# Mutating an antibody Fv against DsrE

The target is the sulfur reduction protein DsrE from Paenibacillus.

Target sequence: MKKIAIIVHASEAELGRALHSLLYAKELHEAGHEVKVFFDGAGTVWVKKFEDPASDFNPLYKAVKNLGLIAGVCEYCAHAFGVKDEVRASGLTTIGERDGHLSVAQFIADDYQIMTL

Starting heavy and light chains, each numbered sequentially: VH: EVQLQQSGADLVKPGASVKLSCTASGFTITDALMHWVKQRPEQGLEWIGRIYAGKDDTKYDPKFQGKATITTDTSSNTAYLQLSSLTSEDTAVYYCASRLVDQEFGMHYWGQGTSVTVSS VL: DIQMTQSPASLSASVGETVTITCRASGNVFGFLAWYQQKQGKSPQLLVYSFGTLADGVPSRFSGSGSGTQYSLKINSLQPEDFGSYYCQHSITDIKTFGGGTKLEIK

The two are predicted to dock like this:
């Protein structure tokens, strides 16, 4: 069993990367690994997009979310990319210190393998 | 049992408008995406657009912008397609189709179709 | 928007034959592709979604496959009820474009 942090940086134009973050999270979880997904940077826009019930990607997103795999969203980045309200409505945990950013060093300290998409 | 019941055939004159209906049973349309699809005689399927009645959120194929208007009446569990400024190019069968929000993508349920004939 | 090119436009086959219909997208659709069957004079019916998942009640002689921009629908051991038109459709964008269709006729 491995510990995997998937950090989603995919821009709004990079649908394939955003979708694979969900597909890989589900696959790694089914293989018996500990998986945590974080939406960071431009990737925070995908919280808004995937939470939309009208999205054809919402069922995959909900499967990943309902497994408890989405561990956080960068607070500063959600604000910077204009999705603060949608992240709040999603019920997902926001991650932020004084700077409001996700701490990558903590993943290393906790023995996570990091995958950025 | 899920059913989509469409309104009956229409024969209309060029320049007029028509409003087609699609009444759902077995589910509440606020829990679904309601799609409209056009099929001209001996032709393929063309996606017109869809509405998510839960948010009153519509999307259209650009080629139907200004031609088609999709609305709902949640109290009657009915979706509508209005076609304006009719021409012979609008002569077709029009289908409604649905996906419930908890289903995988695709149009899982289909109405029987409504024939619209625009006579010159 | 993503264009869908279906081939062949029509084909004739006999009961018991195996046929393959193809669908090519102008951009990657990441497996967000569905197949519909339309029998003469009837409404379309969902046949396959997620490129390879059969809808409820669809016989196992149907199979979908593909990735990226190239997808196929295969029908093993054709039955009389399989004749009709087949359409692919992508769901990767807000515009749910259909392929041009394939008419499958009895030989």
């Amino acid at each position: 069993m491995k510990k995997i942090a998937i950090i989603v940086h995919a821009s709004e134009a990079e649908l394939g990367r955003a979708l694979h973050s969900l597909l890989y999270a589900k696959e790694l979880h089914e293989a018996g690994h500990e998986v945590k997904v974080f939406f960071d940077g431009a990737g925070t826009v995908w919280v808004k997009k995937f939470e939309d019930p009208a999205s054809d990607f919402n069922p995959l997103y909900k499967a990943v979310k309902n497994l408890g795999l989405i561990a956080g969203v960068c607070e500063y980045c959600a604000h910077a990319f204009g999705v603060k309200d949608e992240v709040r409505a999603s019920g997902l945990t926001t991650i932020g210190e004084r700077d409001g950013h996700l701490s990558v060093a903590q993943f290393i300290a906790d023995d996570y393998q990091i995958m950025t998409l | 049992e899920v059913q989509l019941q469409q309104s009956g055939a229409d024969l209309v004159k060029p320049g007029a408008s028509v409003k087609l209906s699609c009444t759902a049973s077995g589910f509440t349309i606020t829990d679904a995406l309601m799609h409209w699809v056009k099929q001209r005689p001996e032709q393929g399927l063309e996606w017109i657009g869809r509405i998510y009645a839960g948010k009153d959120d519509t999307k259209y194929d650009p080629k139907f912008q200004g031609k088609a208007t999709i609305t709902t009446d949640t109290s009657s569990n009915t979706a509508y397609l209005q076609l304006s400024s009719l021409t012979s190019e609008d002569t077709a069968v029009y289908y409604c189709a649905s996906r419930l929000v908890d289903q995988e993508f695709g149009m899982h349920y289909w109405g029987q179709g409504t024939s619209v004939t625009v006579s010159s | 928007d993503i264009q869908m090119t279906q081939s062949p436009a029509s084909l004739s086959a006999s009961v018991g034959e195996t046929v393959t219909i193809t669908c090519r997208a102008s951009g990657n659709v990441f497996g967000f592709l569905a197949w519909y069957q339309q029998k003469q004079g009837k409404s379309p019916q969902l046949l396959v979604y997620s490129f390879g998942t059969l809808a409820d009640g669809v016989p196992s002689r149907f199979s979908g496959s593909g990735s990226g921009t190239q997808y196929s629908l295969k029908i093993n051991s054709l039955q009389p009820e399989d004749f009709g038109s087949y359409y692919c459709q992508h769901s990767i964008t807000d515009i749910k474009t259909f392929g041009g269709g394939t008419k499958l006729e009895i030989k």

All structures and outcomes here are computed predictions, untested by experiment.

## Heavy Tyr52→Arg + heavy Glu104→Arg

Does this mutant bind more strongly than the starting design?

Result: No, predicted binding weakens greatly. Heavy Tyr52 originally rests against target Pro53 and Ala54, while heavy Glu104 grazes target Pro59. With both arginines, no reliable binding arrangement emerges. A flat ring may suit this target loop better than a flexible, charged side chain, but either mutation could be responsible.

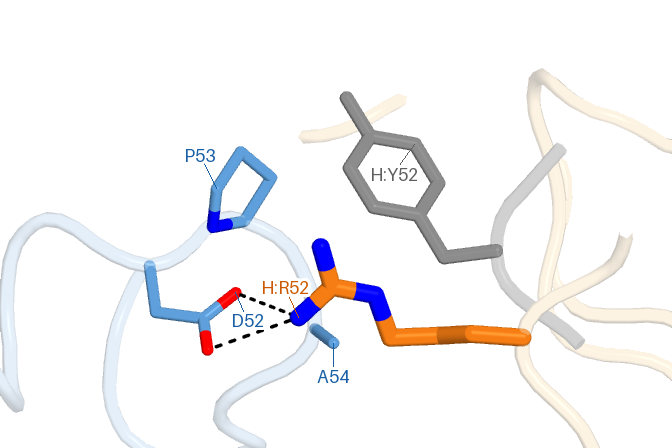
Heavy Tyr52→Arg beside target Asp52, Pro53 and Ala54, with the old side chain gray, the new one orange and the target residues blue. Throughout, dashed lines are the polar contacts of just the one model drawn; the text follows the consensus of the predictions, so the two can differ.

## Heavy Arg99→Tyr + heavy Val101→Thr + light Ser91→Ala

How do these mutations affect complex formation?

Result: Complex formation is predicted to be favoured, making this the best design so far. Heavy Arg99 forms a salt bridge with target Asp56 and a hydrogen bond to the target Pro53 backbone; tyrosine instead hydrogen-bonds to that aspartate. Heavy Thr101, similar in shape to valine, still sits against target Pro53. Light Ala91 loses serine's hydrogen bond to target Asp56 but stays in contact. These contacts do not explain the gain, and all three mutations carry forward together.

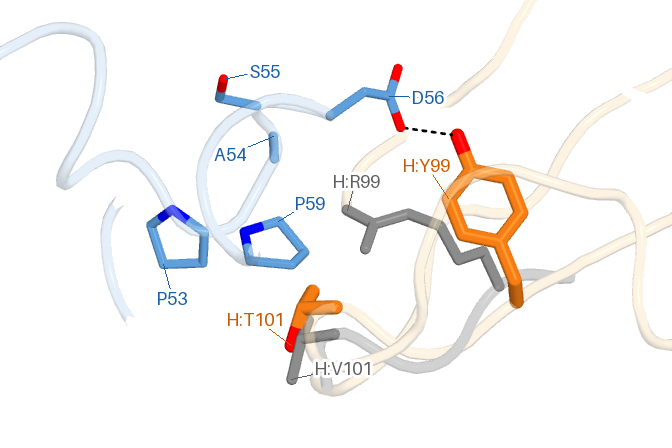
Heavy Arg99→Tyr + heavy Val101→Thr near target Pro53, Ser55 and Asp56.

## Heavy Asp57→Asn + heavy Tyr99→Trp

Should this pair go into affinity maturation?

Result: No; it is predicted to undermine binding severely. Asparagine removes the negative charge that heavy Asp57 holds near target Asp52, but tryptophan lacks the hydroxyl that heavy Tyr99 offers target Asp56. No dependable complex is modelled, perhaps because the larger ring costs more than charge relief repays.

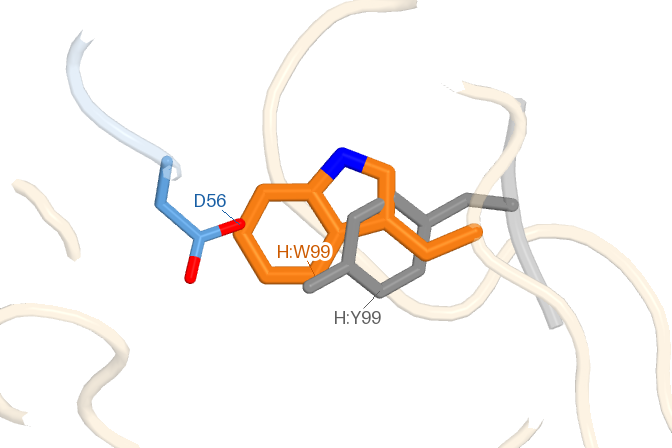
Heavy Tyr99→Trp overlaid on the earlier pose, beside target Asp56.

## Heavy Leu33→Gly + heavy Tyr52→Pro + light Ile92→Ser

Does this mutant bind more strongly than the best design so far?

Result: No, modelled binding is far weaker. Beforehand, heavy Leu33 and Tyr52 cover target Ala54, the tyrosine also meets target Pro53, and light Ile92 lies against target Leu15 and Phe57. The mutant cannot be placed reliably, plausibly because both chains lose nonpolar surface.

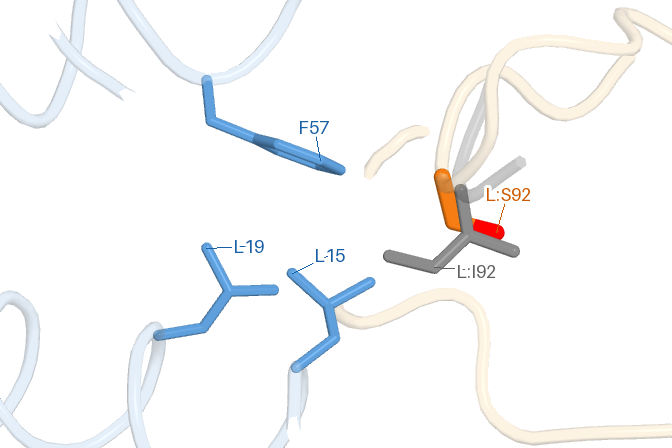
Light Ile92→Ser overlaid on the earlier pose, near target Leu15, Leu19 and Phe57.

## Heavy Glu104→Met + light Phe32→Ile

What happens to complex formation with this pair?

Result: It is predicted to be strongly disfavoured. Heavy Met104 reaches target Leu60, whereas glutamate only brushes target Pro59. However, light Ile32 keeps the phenylalanine's contact with target Phe57 while losing target Leu19, and heavy Leu33 no longer rests on target Ala54. These losses seem to outweigh the new hydrophobic contact.

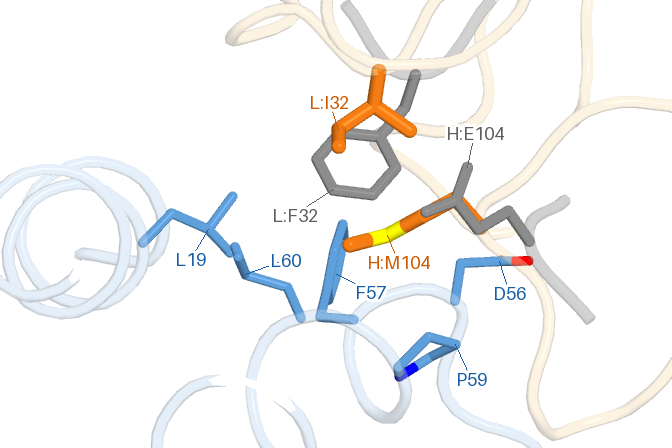
Light Phe32→Ile + heavy Glu104→Met among target Leu19, Phe57, Pro59 and Leu60.

## Heavy Tyr52→Asn + heavy Tyr99→Gln + heavy Phe105→Asp

Do these mutations belong in affinity maturation?

Result: No; computed binding suffers greatly, and the binder's position becomes uncertain. Three rings disappear: heavy Tyr52 from target Pro53 and Ala54, and heavy Tyr99 and Phe105 from target Asp56. The new heavy Asp105 could also repel that aspartate.

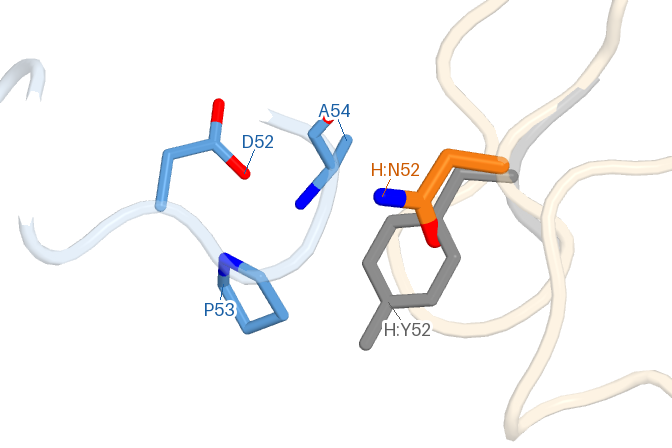
Heavy Tyr52→Asn overlaid on the earlier pose, beside target Asp52, Pro53 and Ala54.

## Heavy Leu33→Phe + heavy Glu104→Arg

Does this pair bring about stronger binding than the best design so far?

Result: No, binding is expected to weaken sharply, with no trustworthy structure to inspect. Phenylalanine may be too bulky where heavy Leu33 meets target Ala54. Alternatively, arginine may fit poorly where heavy Glu104 skims target Pro59.

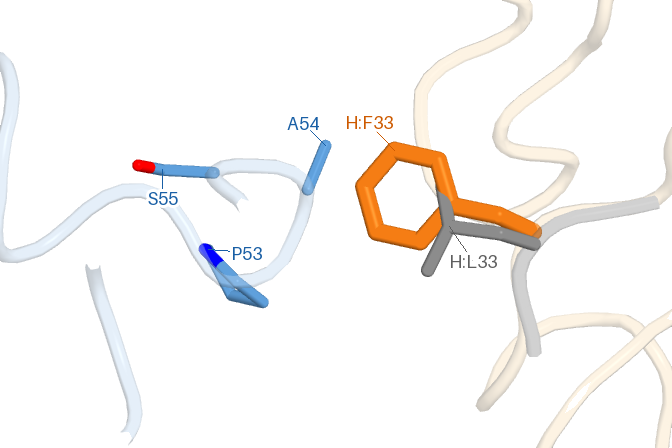
Heavy Leu33→Phe overlaid on the earlier pose, near target Pro53, Ala54 and Ser55.

## Heavy Leu33→Arg + heavy Phe105→Tyr

How does complex formation respond to these mutations?

Result: It is predicted to be heavily disfavoured, and no clear binding mode appears. Arginine brings charge to heavy Leu33's nonpolar contact with target Ala54, while tyrosine adds a hydroxyl to the ring lying against target Asp56. Either group might be costly to bury.

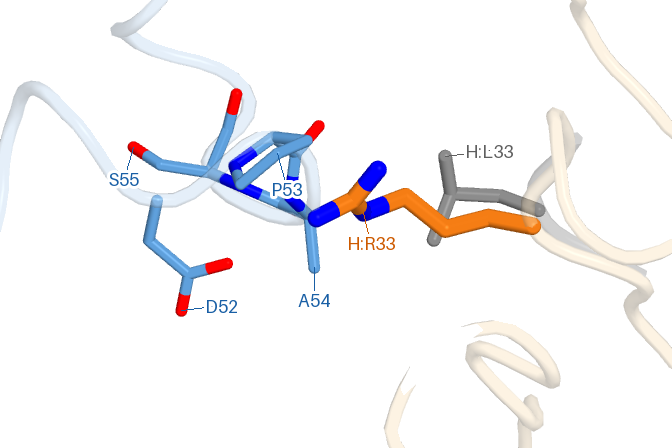
Heavy Leu33→Arg overlaid on the earlier pose, beside target Asp52 through Ser55.

## Heavy Arg50→Ser + heavy Lys55→Asp + heavy Tyr99→Ala

Should this mutant enter affinity maturation?

Result: No; predicted binding falls steeply. Heavy Arg50 and Lys55 only lightly touch target Ala54 and Asp52, respectively, while heavy Tyr99 hydrogen-bonds to target Asp56. The mutant's contacts are uncertain, but alanine cannot make that bond, and a more negative binder probably suits this acidic loop poorly.

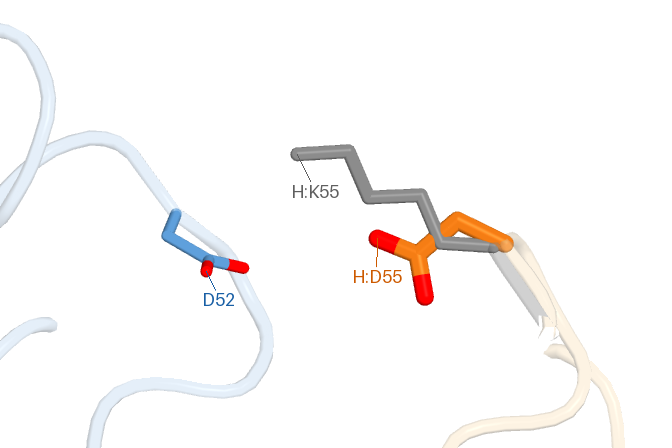
Heavy Lys55→Asp overlaid on the earlier pose, beside target Asp52.

## Heavy Asp56→Gly + light Ile92→Val

Is binding stronger here than in the best design so far?

Result: No, it is modelled as far weaker, without a reliable placement. Heavy Asp56 has no consistent target contact, and valine only trims a carbon from light Ile92, which meets target Leu15 and Phe57. The contacts hardly explain so large a loss; glycine might loosen its heavy-chain loop.

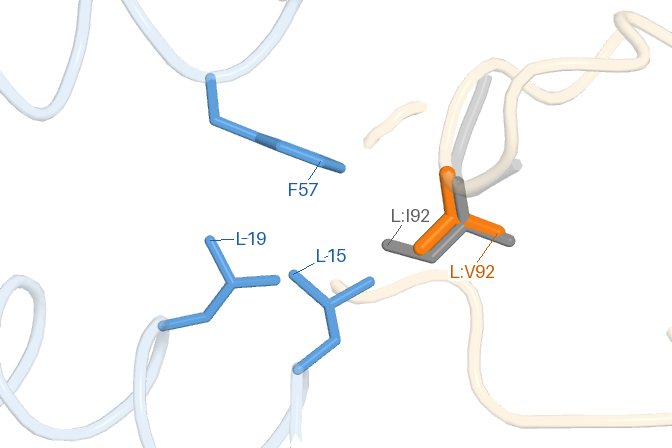
Light Ile92→Val overlaid on the earlier pose, near target Leu15, Leu19 and Phe57.

## Heavy Leu33→Phe + light Phe30→Ser

What does this pair do to complex formation?

Result: Complex formation is predicted to be much less favourable, and its geometry is unresolved. Light Phe30 lies across target Gly16, Leu19 and His20, a helical surface where glycine leaves room for a ring. Serine probably cannot fill that space, and enlarging heavy Leu33 may again crowd target Ala54.

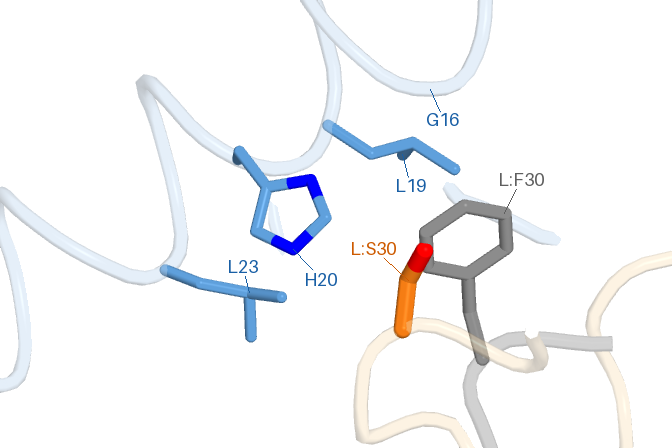
Light Phe30→Ser beside target Gly16, Leu19, His20 and Leu23.

## Heavy Tyr52→Asn + light Phe30→Tyr

Is this pair worth taking into affinity maturation?

Result: No; it is expected to damage binding badly, and no convincing complex emerges. Asparagine removes the heavy-chain ring covering target Pro53 and Ala54. Light Tyr30 stays aromatic, but its hydroxyl may not fit against target Gly16, Leu19 and His20. The two effects cannot be separated.

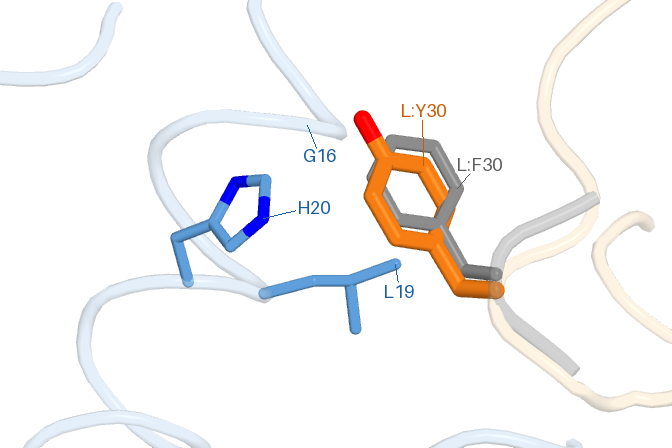
Light Phe30→Tyr overlaid on the earlier pose, beside target Gly16, Leu19 and His20.

## Heavy Glu104→Tyr + light Ile92→Val

Does this mutant bind more strongly than the best design so far?

Result: Yes, stronger binding is predicted, and both mutations carry forward. Where glutamate merely grazes target Pro59, heavy Tyr104 settles against target Pro59 and Leu60. Light Val92 draws back from target Leu15 and Phe57, leaving only faint contact. The new ring on a nonpolar patch is the likelier source of the gain, though it is not tested alone. Valine's acceptance here also casts suspicion on heavy Asp56→Gly in the earlier pairing.

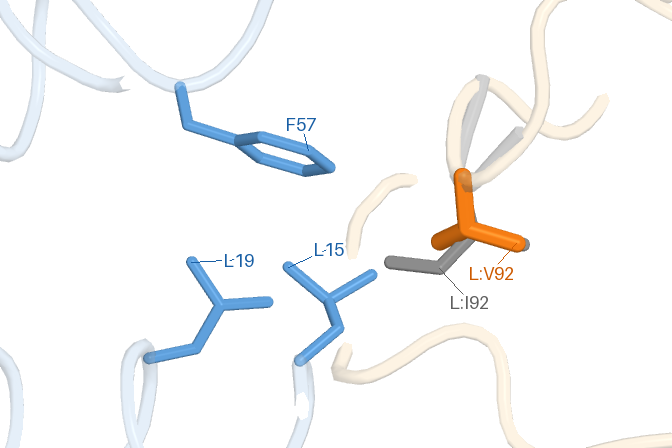
Light Ile92→Val beside target Leu15, Leu19 and Phe57.

## Heavy Leu33→Phe + heavy Tyr104→Leu

How does complex formation fare with these mutations?

Result: It is predicted to be strongly disfavoured, leaving no dependable structure. Leucine may cover target Pro59 and Leu60 less well than heavy Tyr104 does. Heavy Phe33 has now appeared in three poor mutants with different partners, suggesting, without proving, a bad fit at target Ala54.

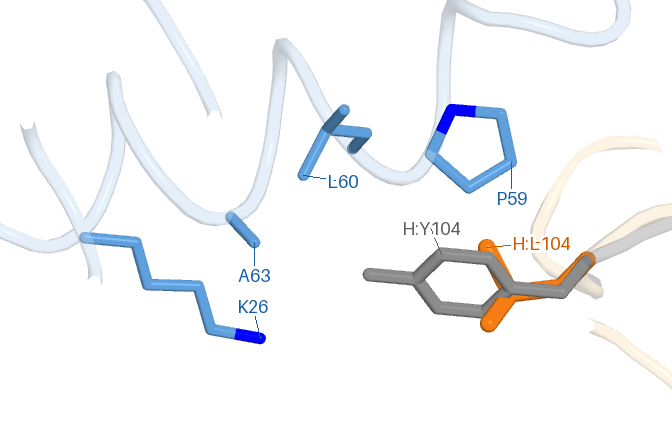
Heavy Tyr104→Leu overlaid on the earlier pose, near target Lys26, Pro59, Leu60 and Ala63.

## Heavy Tyr99→Arg + heavy Tyr104→Pro + light Val92→Ile

Should these three go into affinity maturation?

Result: No; they are predicted to undermine binding. Heavy Arg99 replaces tyrosine's hydrogen bond and packing at target Asp56 with a salt bridge. Light Ile92 regains target Leu15 and Phe57, and light Phe51 picks up target Leu23. However, heavy Pro104 loses target Leu60 and scarcely reaches target Pro59, while light Phe30 loses target Leu19. The lost packing apparently dominates.

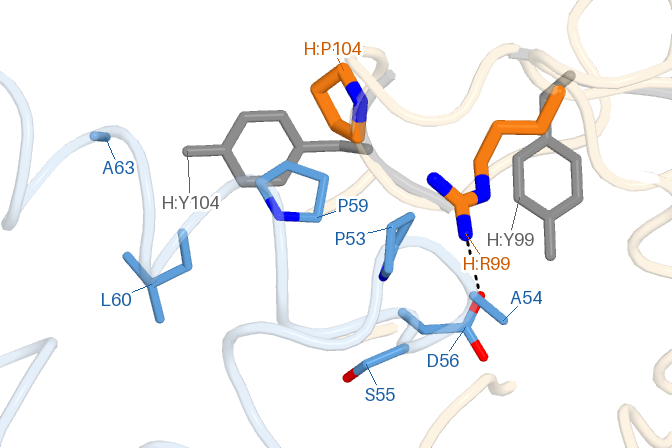
Heavy Tyr99→Arg + heavy Tyr104→Pro near target Asp56, Pro59 and Leu60.

## Heavy Tyr99→Arg + heavy Asp102→Thr

Does this pair bring about stronger binding than the best design so far?

Result: Yes, computed binding strengthens, and both mutations are kept. Like tyrosine, heavy Arg99 lies against target Asp56, but it trades the hydrogen bond there for a salt bridge and adds a hydrogen bond to the target Ser55 backbone. Light Phe51 again meets target Leu23. Heavy Thr102, like the aspartate before it, only brushes target Pro59. Both mutations make the binder more positive, which may suit the acidic loop, and this time heavy Tyr104 is retained. Neither can take sole credit.

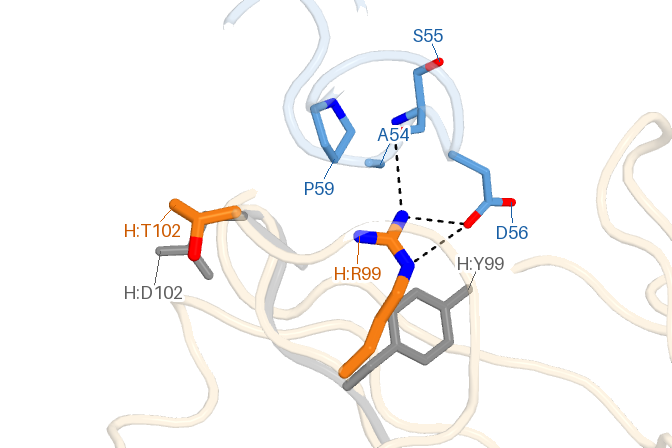
Heavy Tyr99→Arg + heavy Asp102→Thr near target Ser55, Asp56 and Pro59.

## What DsrE wants from a binder

The best design overall is predicted to bind far better than the start. It carries heavy Val101→Thr + heavy Asp102→Thr + heavy Glu104→Tyr + light Ser91→Ala + light Ile92→Val, with heavy Arg99 restored.

Final sequences: VH: EVQLQQSGADLVKPGASVKLSCTASGFTITDALMHWVKQRPEQGLEWIGRIYAGKDDTKYDPKFQGKATITTDTSSNTAYLQLSSLTSEDTAVYYCASRLTTQYFGMHYWGQGTSVTVSS VL: DIQMTQSPASLSASVGETVTITCRASGNVFGFLAWYQQKQGKSPQLLVYSFGTLADGVPSRFSGSGSGTQYSLKINSLQPEDFGSYYCQHAVTDIKTFGGGTKLEIK

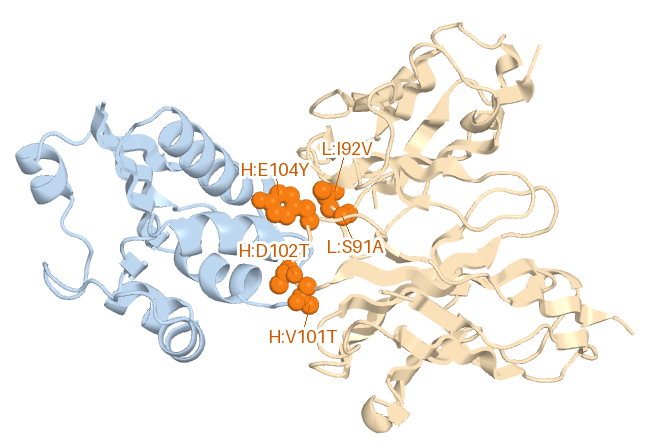
The final complex, with the target pale blue, the binder pale orange and side chains that differ from the start as orange spheres.

The predictions favour positive charge facing the target's acidic loop: heavy Arg99 and light Lys96 pair with target Asp56, and heavy Lys55 with target Asp52. A hydrogen-bonding tyrosine also serves at heavy 99. Close packing surrounds these charges, with heavy Leu33, Tyr52 and Thr101 over the target's Pro53–Ala54 stretch, and heavy Phe105 and the small light Ala91 against target Asp56.

On the target's helices, the predictions favour aromatic rings: heavy Tyr104 on target Pro59 and Leu60, light Phe30 and Phe32 around target Leu19, and light Phe51 on target Leu23. A branched hydrophobic residue at light 92 suits target Phe57.

Because every mutant combines changes, the cautions are inferences. The predictions argue against replacing heavy Leu33, giving up the interface rings, adding negative charge near the target's aspartates, or placing glycine at heavy 56.